Antibody variants against a helix-turn-helix transcriptional regulator from Mycobacteriaceae

Target sequence: MAVPVPLTLETIMSTKDTLTSAEAAEMLGVSPSTLATYRYRGTSPKYTRIGHRTVVYSRRDVERYIKARDAAKAWRDKTR

Starting antibody Fv, with VH and VL each numbered sequentially: VH: EVQLVQSGAEVKKPGASVKVSCKASGYPFIFSNFHWVRQAPGQGLEWIGGINAYFGTTFYRRKFQGRVTMTADTSTSTVYMELSSLRSEDTAVYYCARALLSVPDYHVYWGQGTLVTVSS VL: DVQVTQSPSSLSASVGDRVTITCRSSQSIDDDYVKNFLSWYLHKPGKAPQLLIYEASKRASGVPDRFSGSGSGTDFTLTISSLQPEDFATYYCQQLAEGTWTFGQGTKVEIK

Computed backbone of the complex, before any changes:
Amino acid sequence: MAVPVPLTLETIMSTKDTLTSAEAAEMLGVSPSTLATYRYRGTSPKYTRIGHRTVVYSRRDVERYIKARDAAKAWRDKTR
Amino acid sequence: EVQLVQSGAEVKKPGASVKVSCKASGYPFIFSNFHWVRQAPGQGLEWIGGINAYFGTTFYRRKFQGRVTMTADTSTSTVYMELSSLRSEDTAVYYCARALLSVPDYHVYWGQGTLVTVSS
Amino acid sequence: DVQVTQSPSSLSASVGDRVTITCRSSQSIDDDYVKNFLSWYLHKPGKAPQLLIYEASKRASGVPDRFSGSGSGTDFTLTISSLQPEDFATYYCQQLAEGTWTFGQGTKVEIK
Repeated sequence: MAVPVPLTLETIMSTKDTLTSAEAAEMLGVSPSTLATYRYRGTSPKYTRIGHRTVVYSRRDVERYIKARDAAKAWRDKTR
Repeated sequence: EVQLVQSGAEVKKPGASVKVSCKASGYPFIFSNFHWVRQAPGQGLEWIGGINAYFGTTFYRRKFQGRVTMTADTSTSTVYMELSSLRSEDTAVYYCARALLSVPDYHVYWGQGTLVTVSS
Repeated sequence: DVQVTQSPSSLSASVGDRVTITCRSSQSIDDDYVKNFLSWYLHKPGKAPQLLIYEASKRASGVPDRFSGSGSGTDFTLTISSLQPEDFATYYCQQLAEGTWTFGQGTKVEIK
């Protein structure tokens, strides 16, 4: 059985592409605390705060962030 | 190397607008946050706001909300700050700063500063 | 809103002195991961600000080891262990919060 990990959202009917902070951190390959550091620096993927301690991410925005990060790393590697 | 080069000094009259540019090089443009900070004569450093170059998300200090616009142009690797309805107290040196993404440590680079003088 | 207050506003010191500057943040309630997002800058007239310390205690690249930072929560300290002639400048603390920057009012370190 292939079941996508459900996103826990209050009463929003249909977004399967919304990620918790833990899910976004996993996609990025970082710890949740590292992702929180990025939020405070202002260097995280775009997120929406939906509660006092609760943020959500768009899967699309996280994927676009990863592509940009990987491009930046490839650039650095080419410059030795 | 990462460099930020700002546009030249400006002299403006009260009520006018000014647009300062900051051209970035030496690291891929789209994965950086840019900030604008000013220092008026005899005063401390004052953060005006910032912009994320990839998403275009802006953060403005409340004091400047409604008078400031920050934009990023990826095709020229340049960020802009436009300040409208200028007053004499807006006379200051304006700095752009760049916080790099996708590096393990925190790195901030600064432009050389742009003097904006607002006088009658 | 985060507010950041430095102490003192100015001080006079001699080369070789130990200098301590303090910074207090009116920190709002954070999540458990983010407690120490305070930076220190050096600024001289006619030059761009220079980052000295980030995340309370981490020295920026190229900064001499006579500069150190400490503290957490709401109270932070910059220490210059032995003041050098090039250290006469104005020092600022800076709080980072979710993409925003808040500078303290500055501390001018002058030659005695």

All structures and outcomes here come from a model that predicts structure, and binding has not been measured.

1. VL Leu96→Thr, in CDR-L3, is expected to reduce affinity relative to the starting design, which is the first baseline. Leu96 only grazes target Tyr40 and Arg41, yet with threonine there the model cannot place the antibody reliably. Threonine is shorter, more polar and branched close to the backbone, so one inference is that leucine's nonpolar bulk supports the loop beside Tyr40. Leucine stays.

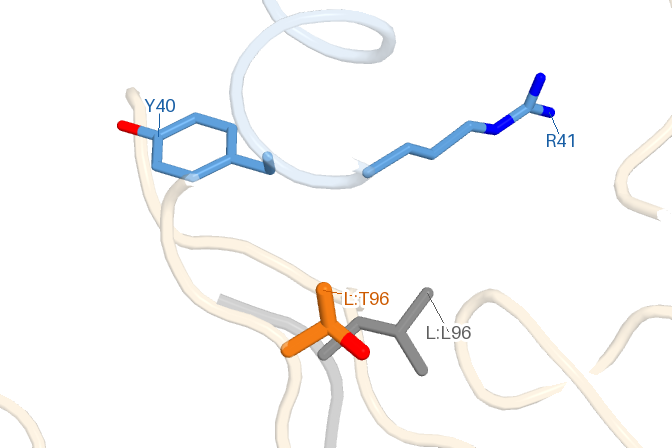
VL Leu96→Thr, with the old side chain in gray, the new one in orange, and target Tyr40 and Arg41 in blue. Here and below, any dashes link polar atoms that lie close in one sampled model; the discussion ignores those that don't recur across predictions.

2. VH Asn33→Thr, in CDR-H1, leaves predicted affinity about where it was. Asparagine forms a hydrogen bond to the backbone of Gly42 in a target loop, and threonine makes the same bond, which may explain the tie. Elsewhere, VL Asp31 gains a hydrogen bond to target Tyr40 while VL Glu98 loses its contacts with that residue. The baseline is unchanged.

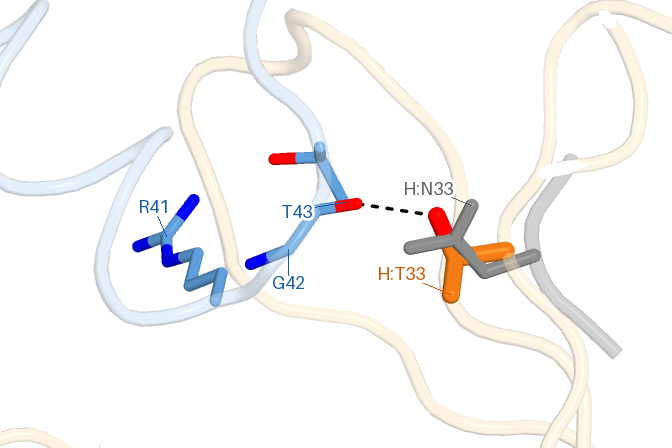
VH Asn33→Thr beside target Arg41, Gly42 and Thr43.

3. With VH Val103→Leu, in CDR-H3, the mutant performs on a par with the baseline in silico. Valine makes only a glancing contact with target Arg76, whereas the leucine residue has a backbone hydrogen bond to target Arg41. Such a bond makes no direct use of the longer side chain, and it brings no evident benefit. The edit is not kept.

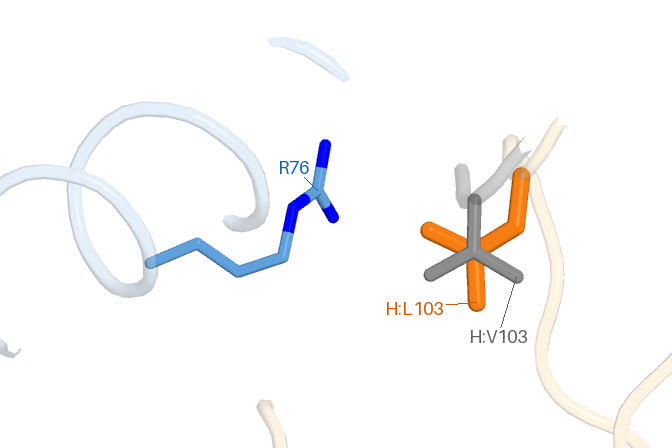
VH Val103→Leu, shown with target Arg76.

4. VL Phe37→Asp, in CDR-L1, makes the antibody less likely to bind, by the model. The phenylalanine ring rests against target Thr37 and Tyr40, and the mutant has no dependable predicted binding mode. Aspartate probably fails because it removes a nonpolar surface and puts a charge where shedding water would be costly. Phenylalanine remains.

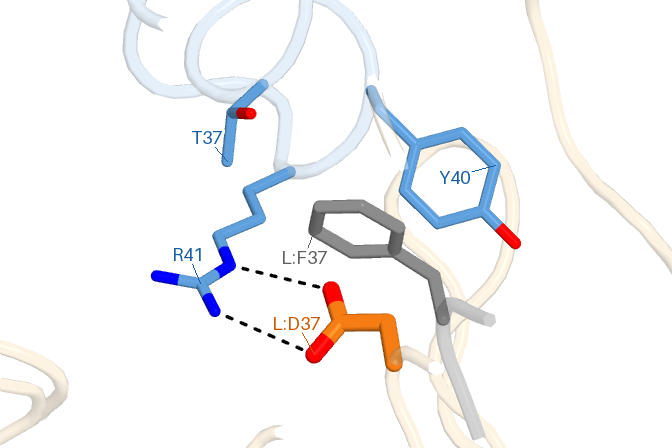
VL Phe37→Asp near target Thr37, Tyr40 and Arg41.

5. VH Pro28→Trp in CDR-H1 and VH Tyr106→Glu in CDR-H3 together underperform in silico. In the baseline, Pro28 lies against target Ala72 and Trp75, and Tyr106 against target Arg41. The mutant's placement is too uncertain to show new contacts. Tryptophan may crowd the helix, and glutamate, although opposite in charge to arginine, offers no ring for it to lie on. Either edit could be responsible, and both are dropped.

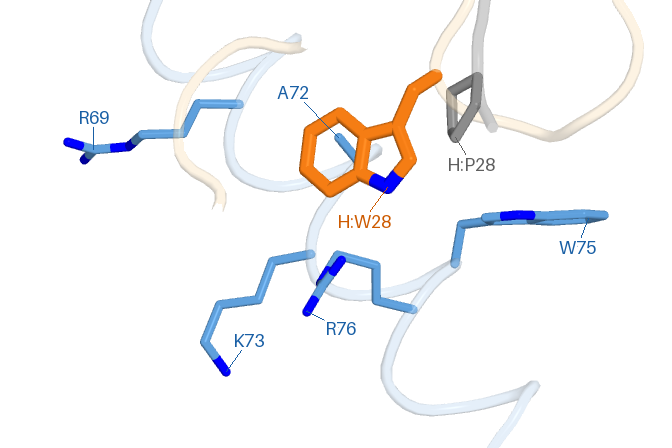
VH Pro28→Trp, with the mutant overlaid on the baseline's pose, near target Arg69, Ala72, Lys73, Trp75 and Arg76.

6. VH Phe31→Gln, in CDR-H1, is expected to have little effect on affinity. Phenylalanine touches Tyr65, Ala68 and Arg69 on a target helix, while glutamine reaches only Ala68. CDR-H2 also loses some packing, but VL Tyr33 picks up target Pro32. That gain may offset the losses, though the contacts do not fully explain the tie. The baseline keeps phenylalanine.

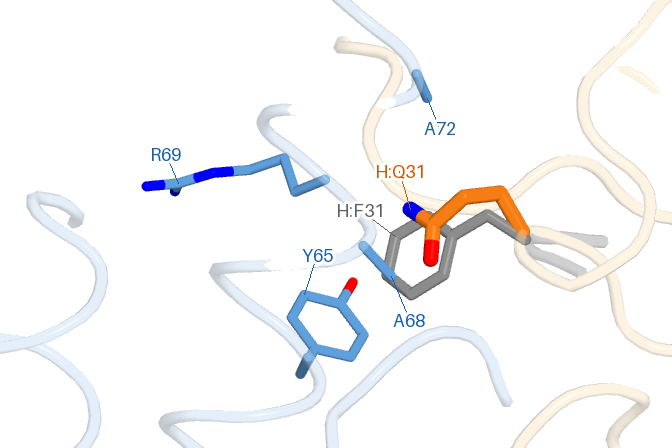
VH Phe31→Gln facing target Tyr65, Ala68, Arg69 and Ala72.

7. The mutant carrying VL Glu98→Thr, in CDR-L3, is expected to be a weaker binder. Glutamate forms a salt bridge with target Arg49 and a hydrogen bond to target Tyr47, and it meets target Tyr40 through both packing and a bond between backbones. With threonine, the model settles on no convincing complex. A short, neutral side chain presumably lacks both the reach and the charge for this site. Glutamate is retained.

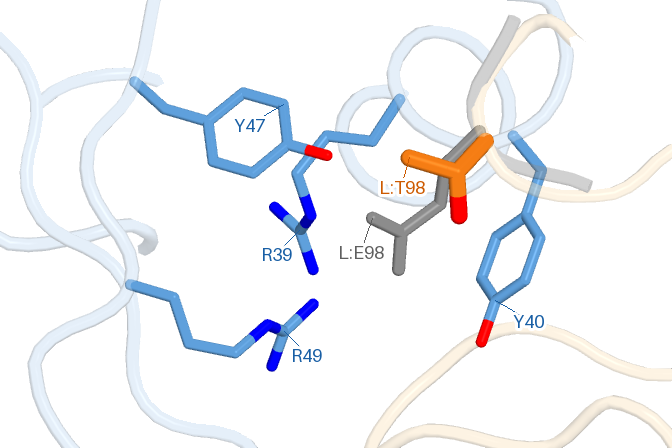
VL Glu98→Thr among target Arg39, Tyr40, Tyr47 and Arg49.

8. VH Ser102→Phe in CDR-H3, combined with VL Ala97→Gly in CDR-L3, is expected to enhance affinity greatly. Serine contacts only target Arg69. Phenylalanine spreads across target Tyr65, Ala68, Arg69 and Ala72 and adds a backbone hydrogen bond to Arg76. VL residue 97 merely skims target Tyr40 before and after. Small alanines leave room on a helix face for a ring, which makes Phe102 the more visible explanation, but neither edit is tested alone. Both enter the new baseline.

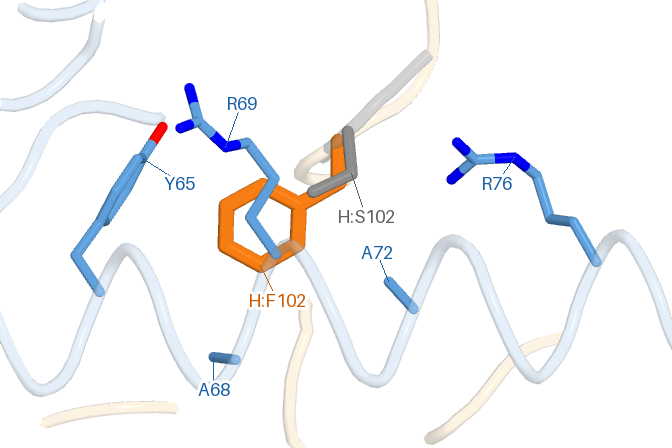
VH Ser102→Phe against target Tyr65, Ala68, Arg69, Ala72 and Arg76.

9. VH Asn33→Val outperforms the baseline in silico. In this background, asparagine rests against target Gly42 without its earlier hydrogen bond, and valine extends the contact to target Thr43. The gain may come from replacing a poorly used polar group with a compact nonpolar one. Threonine has nearly the same shape and only tied in the earlier background, which suggests that branching alone is not enough. Valine is carried forward.

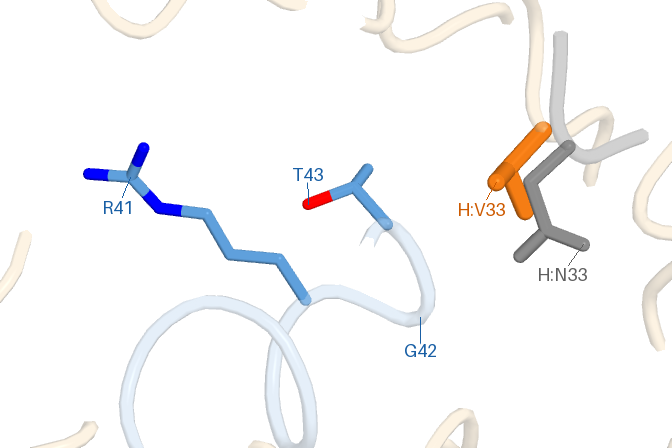
VH Asn33→Val next to target Arg41, Gly42 and Thr43.

10. By the model, VL Gly97→Ile leaves the antibody less likely to bind. Isoleucine engages target Tyr40 no more than glycine does. Although other contacts appear, VH Val33 loses target Thr43, VH Asn52 loses its hydrogen bond to target Gly42, and VL Asp31 loses its salt bridge with target Arg39. The added bulk seems to shift the fit around the target loop. Glycine stays.

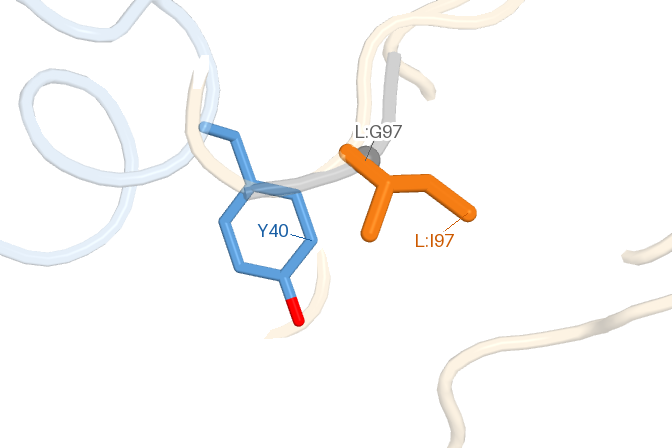
VL Gly97→Ile, shown with target Tyr40.

11. VH Phe31→Val is expected to reduce affinity sharply. In the current baseline, the ring covers target Ala68, Ala71 and Ala72, while valine scarcely reaches Ala68 and Ala72. Distant VL contacts with target Pro32, Arg39 and Tyr40 also disappear. Alanines project so little that the antibody probably has to supply the reach. The glutamine tolerated earlier is longer than valine, though it was tested when this position met the helix differently. The edit is discarded.

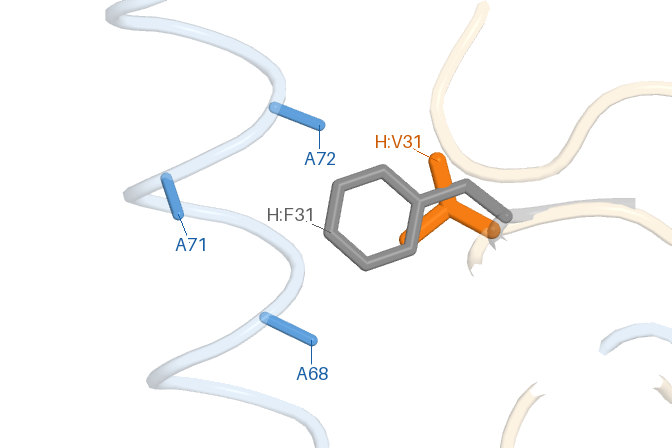
VH Phe31→Val opposite target Ala68, Ala71 and Ala72.

12. VL Lys35→Asp and VL Phe37→Leu, both in CDR-L1, give a mutant about as likely to bind as the baseline, by the model. Residue 35 has no lasting contact with the target in either form. Leucine preserves the packing against target Thr37 and Tyr40. Set beside the aspartate result, this suggests that VL position 37 needs nonpolar bulk more than an aromatic ring, although the paired edits could mask each other. Neither is kept.

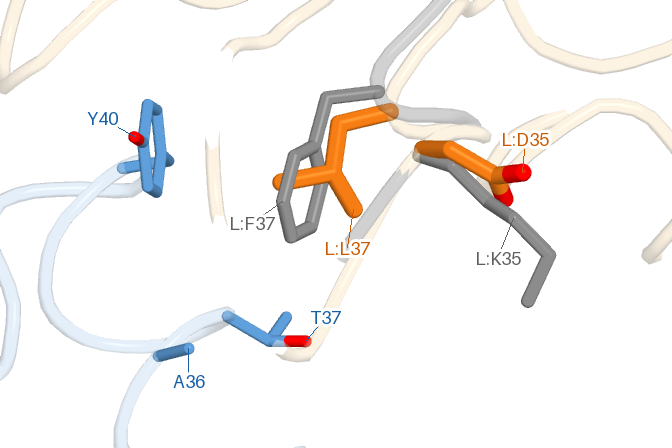
VL Phe37→Leu and VL Lys35→Asp, with target Ala36, Thr37 and Tyr40.

13. VH Tyr54→Leu, in CDR-H2, is expected to make a stronger binder. Both side chains touch target Ala68, but the leucine residue also forms a backbone hydrogen bond to target Arg64. Its neighbor VH Phe55 gains contact with Arg64 too, and VL Asp30 forms a salt bridge with target Arg53. The smaller side chain may let the loop sit closer to the helix. This mutant becomes the baseline.

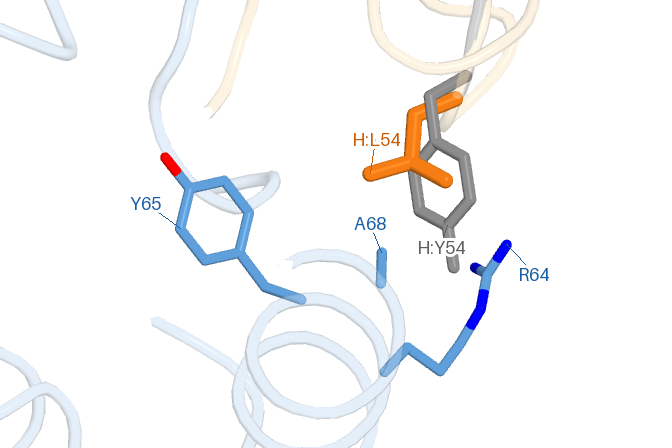
VH Tyr54→Leu alongside target Arg64, Tyr65 and Ala68.

14. VL Tyr33→Met, in CDR-L1, is roughly neutral in silico. Tyrosine lies across target Pro32, Ser33 and Ala36, whereas methionine just brushes Ala36. The salt bridge from VL Asp30 to target Arg53 is lost, and VL Val34 gains contact with target Tyr40. The tyrosine's patch may contribute little, or the new packing may compensate. Tyrosine stays in the baseline.

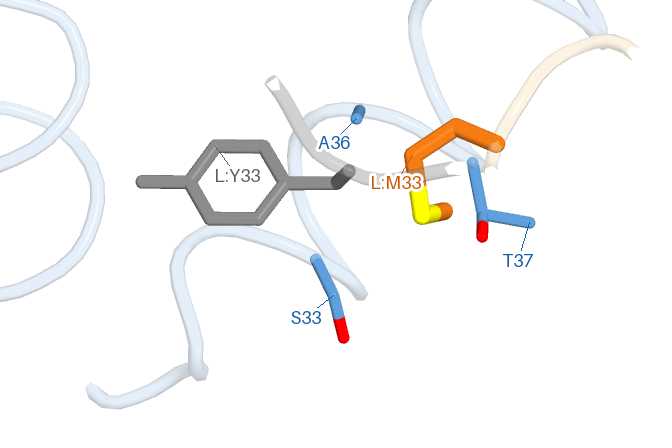
VL Tyr33→Met, with the baseline overlaid on the mutant's pose, near target Ser33, Ala36 and Thr37.

15. The pair VH Val33→Thr and VL Gly97→Ser underperforms in silico. Threonine exchanges valine's packing against target Gly42 and Thr43 for a hydrogen bond to the Gly42 backbone. Serine remains at the fringe of target Tyr40, while the adjacent VL Glu98 loses its salt bridge with target Arg39 and its packing against Tyr40. The result fits a preference for nonpolar contact at VH 33 and minimal bulk at VL 97, but cannot separate the two. Both edits are dropped.

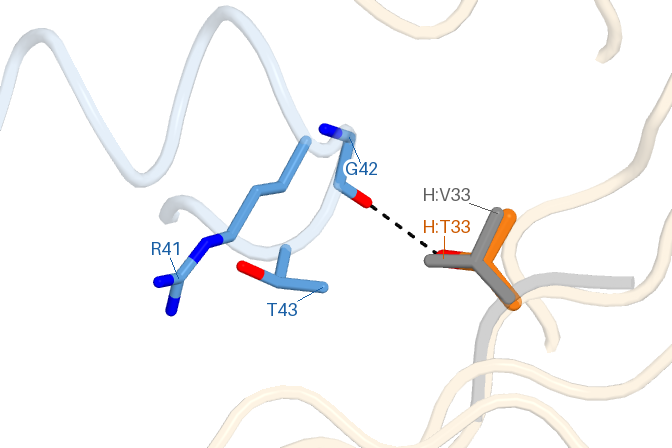
VH Val33→Thr beside target Arg41, Gly42 and Thr43.

16. A weaker binder is expected from VH Phe31→Ile. Of target Ala68, Ala71 and Ala72, all covered by the ring, isoleucine holds only Ala72. VH Phe55 also loses target Arg64, and VL Asp30 loses target Arg53. As with valine, hydrophobic character appears insufficient when a branched side chain cannot span the alanine patch. Phenylalanine is retained.

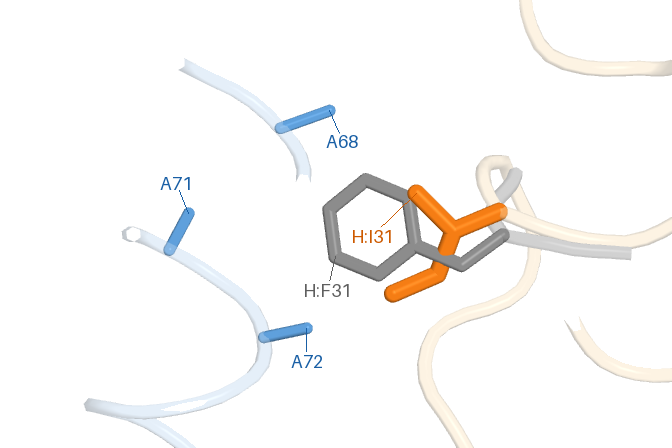
VH Phe31→Ile facing target Ala68, Ala71 and Ala72.

17. VL Glu55→Gln, in CDR-L2, leaves expected affinity essentially unchanged. The salt bridge with target Arg41 becomes a hydrogen bond, and VL Leu96 gains contact with the same arginine, while VL Asp30 parts from target Arg53. Glutamine has much the same length as glutamate, so a polar partner within reach may be all that Arg41 needs here. The edit is not adopted.

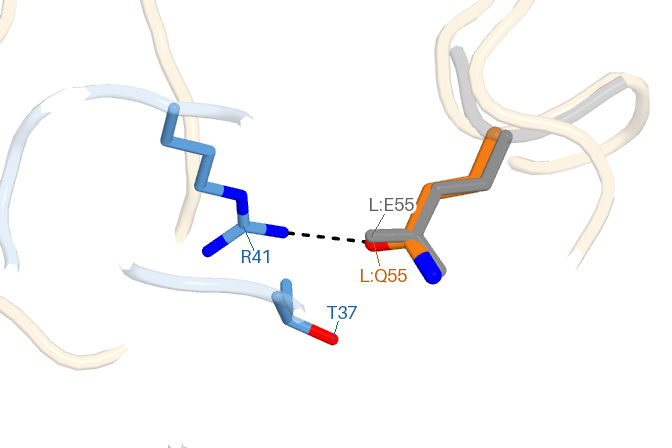
VL Glu55→Gln near target Thr37 and Arg41.

The best design overall is mutant 13, which is expected to be a far stronger binder than the start. It carries VH Asn33→Val, VH Tyr54→Leu, VH Ser102→Phe and VL Ala97→Gly, and the model predicts its interface with confidence.

Final sequence: VH: EVQLVQSGAEVKKPGASVKVSCKASGYPFIFSVFHWVRQAPGQGLEWIGGINALFGTTFYRRKFQGRVTMTADTSTSTVYMELSSLRSEDTAVYYCARALLFVPDYHVYWGQGTLVTVSS VL: DVQVTQSPSSLSASVGDRVTITCRSSQSIDDDYVKNFLSWYLHKPGKAPQLLIYEASKRASGVPDRFSGSGSGTDFTLTISSLQPEDFATYYCQQLGEGTWTFGQGTKVEIK

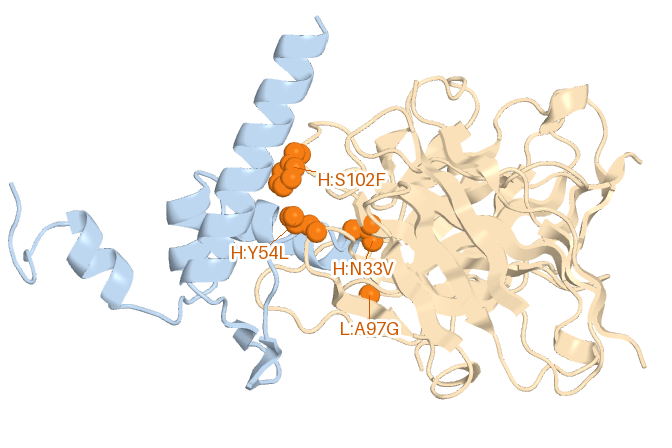
The whole final complex, with the target in pale blue, the antibody in pale orange, and the side chains that differ from the start as orange spheres.

Against this target, the predictions favor a binder that covers two surfaces. The first is the helix face from Arg64 to Arg76, where exposed alanines suit broad nonpolar side chains. Phenylalanines at VH 31 and VH 102 cover it, although the benefit of Phe102 is seen only together with VL Gly97. Leucine is preferred to tyrosine at VH 54, next to VH Phe55, which reaches both this helix and a neighboring target loop.

The second surface runs from target Thr37 to Arg49 and mixes tyrosines with arginines. Here the predictions favor compact, nonpolar valine at VH 33 against target Gly42 and Thr43. Around target Tyr40 they favor leucine at VL 96, a sizable hydrophobic residue at VL 37, and glycine at VL 97. Glutamate at VL 98 supplies the length and charge to meet target Arg39, Tyr47 and Arg49. Other positions are more permissive, with glutamine tolerated at VL 55, methionine at VL 33 and leucine at VH 103.

By the model, the choices to avoid are valine or isoleucine at VH 31, aspartate at VL 37, threonine at VL 96 or VL 98, and a bulky residue such as isoleucine at VL 97. The predictions also disfavor two combinations: VH Trp28 with VH Glu106, and VH Thr33 with VL Ser97.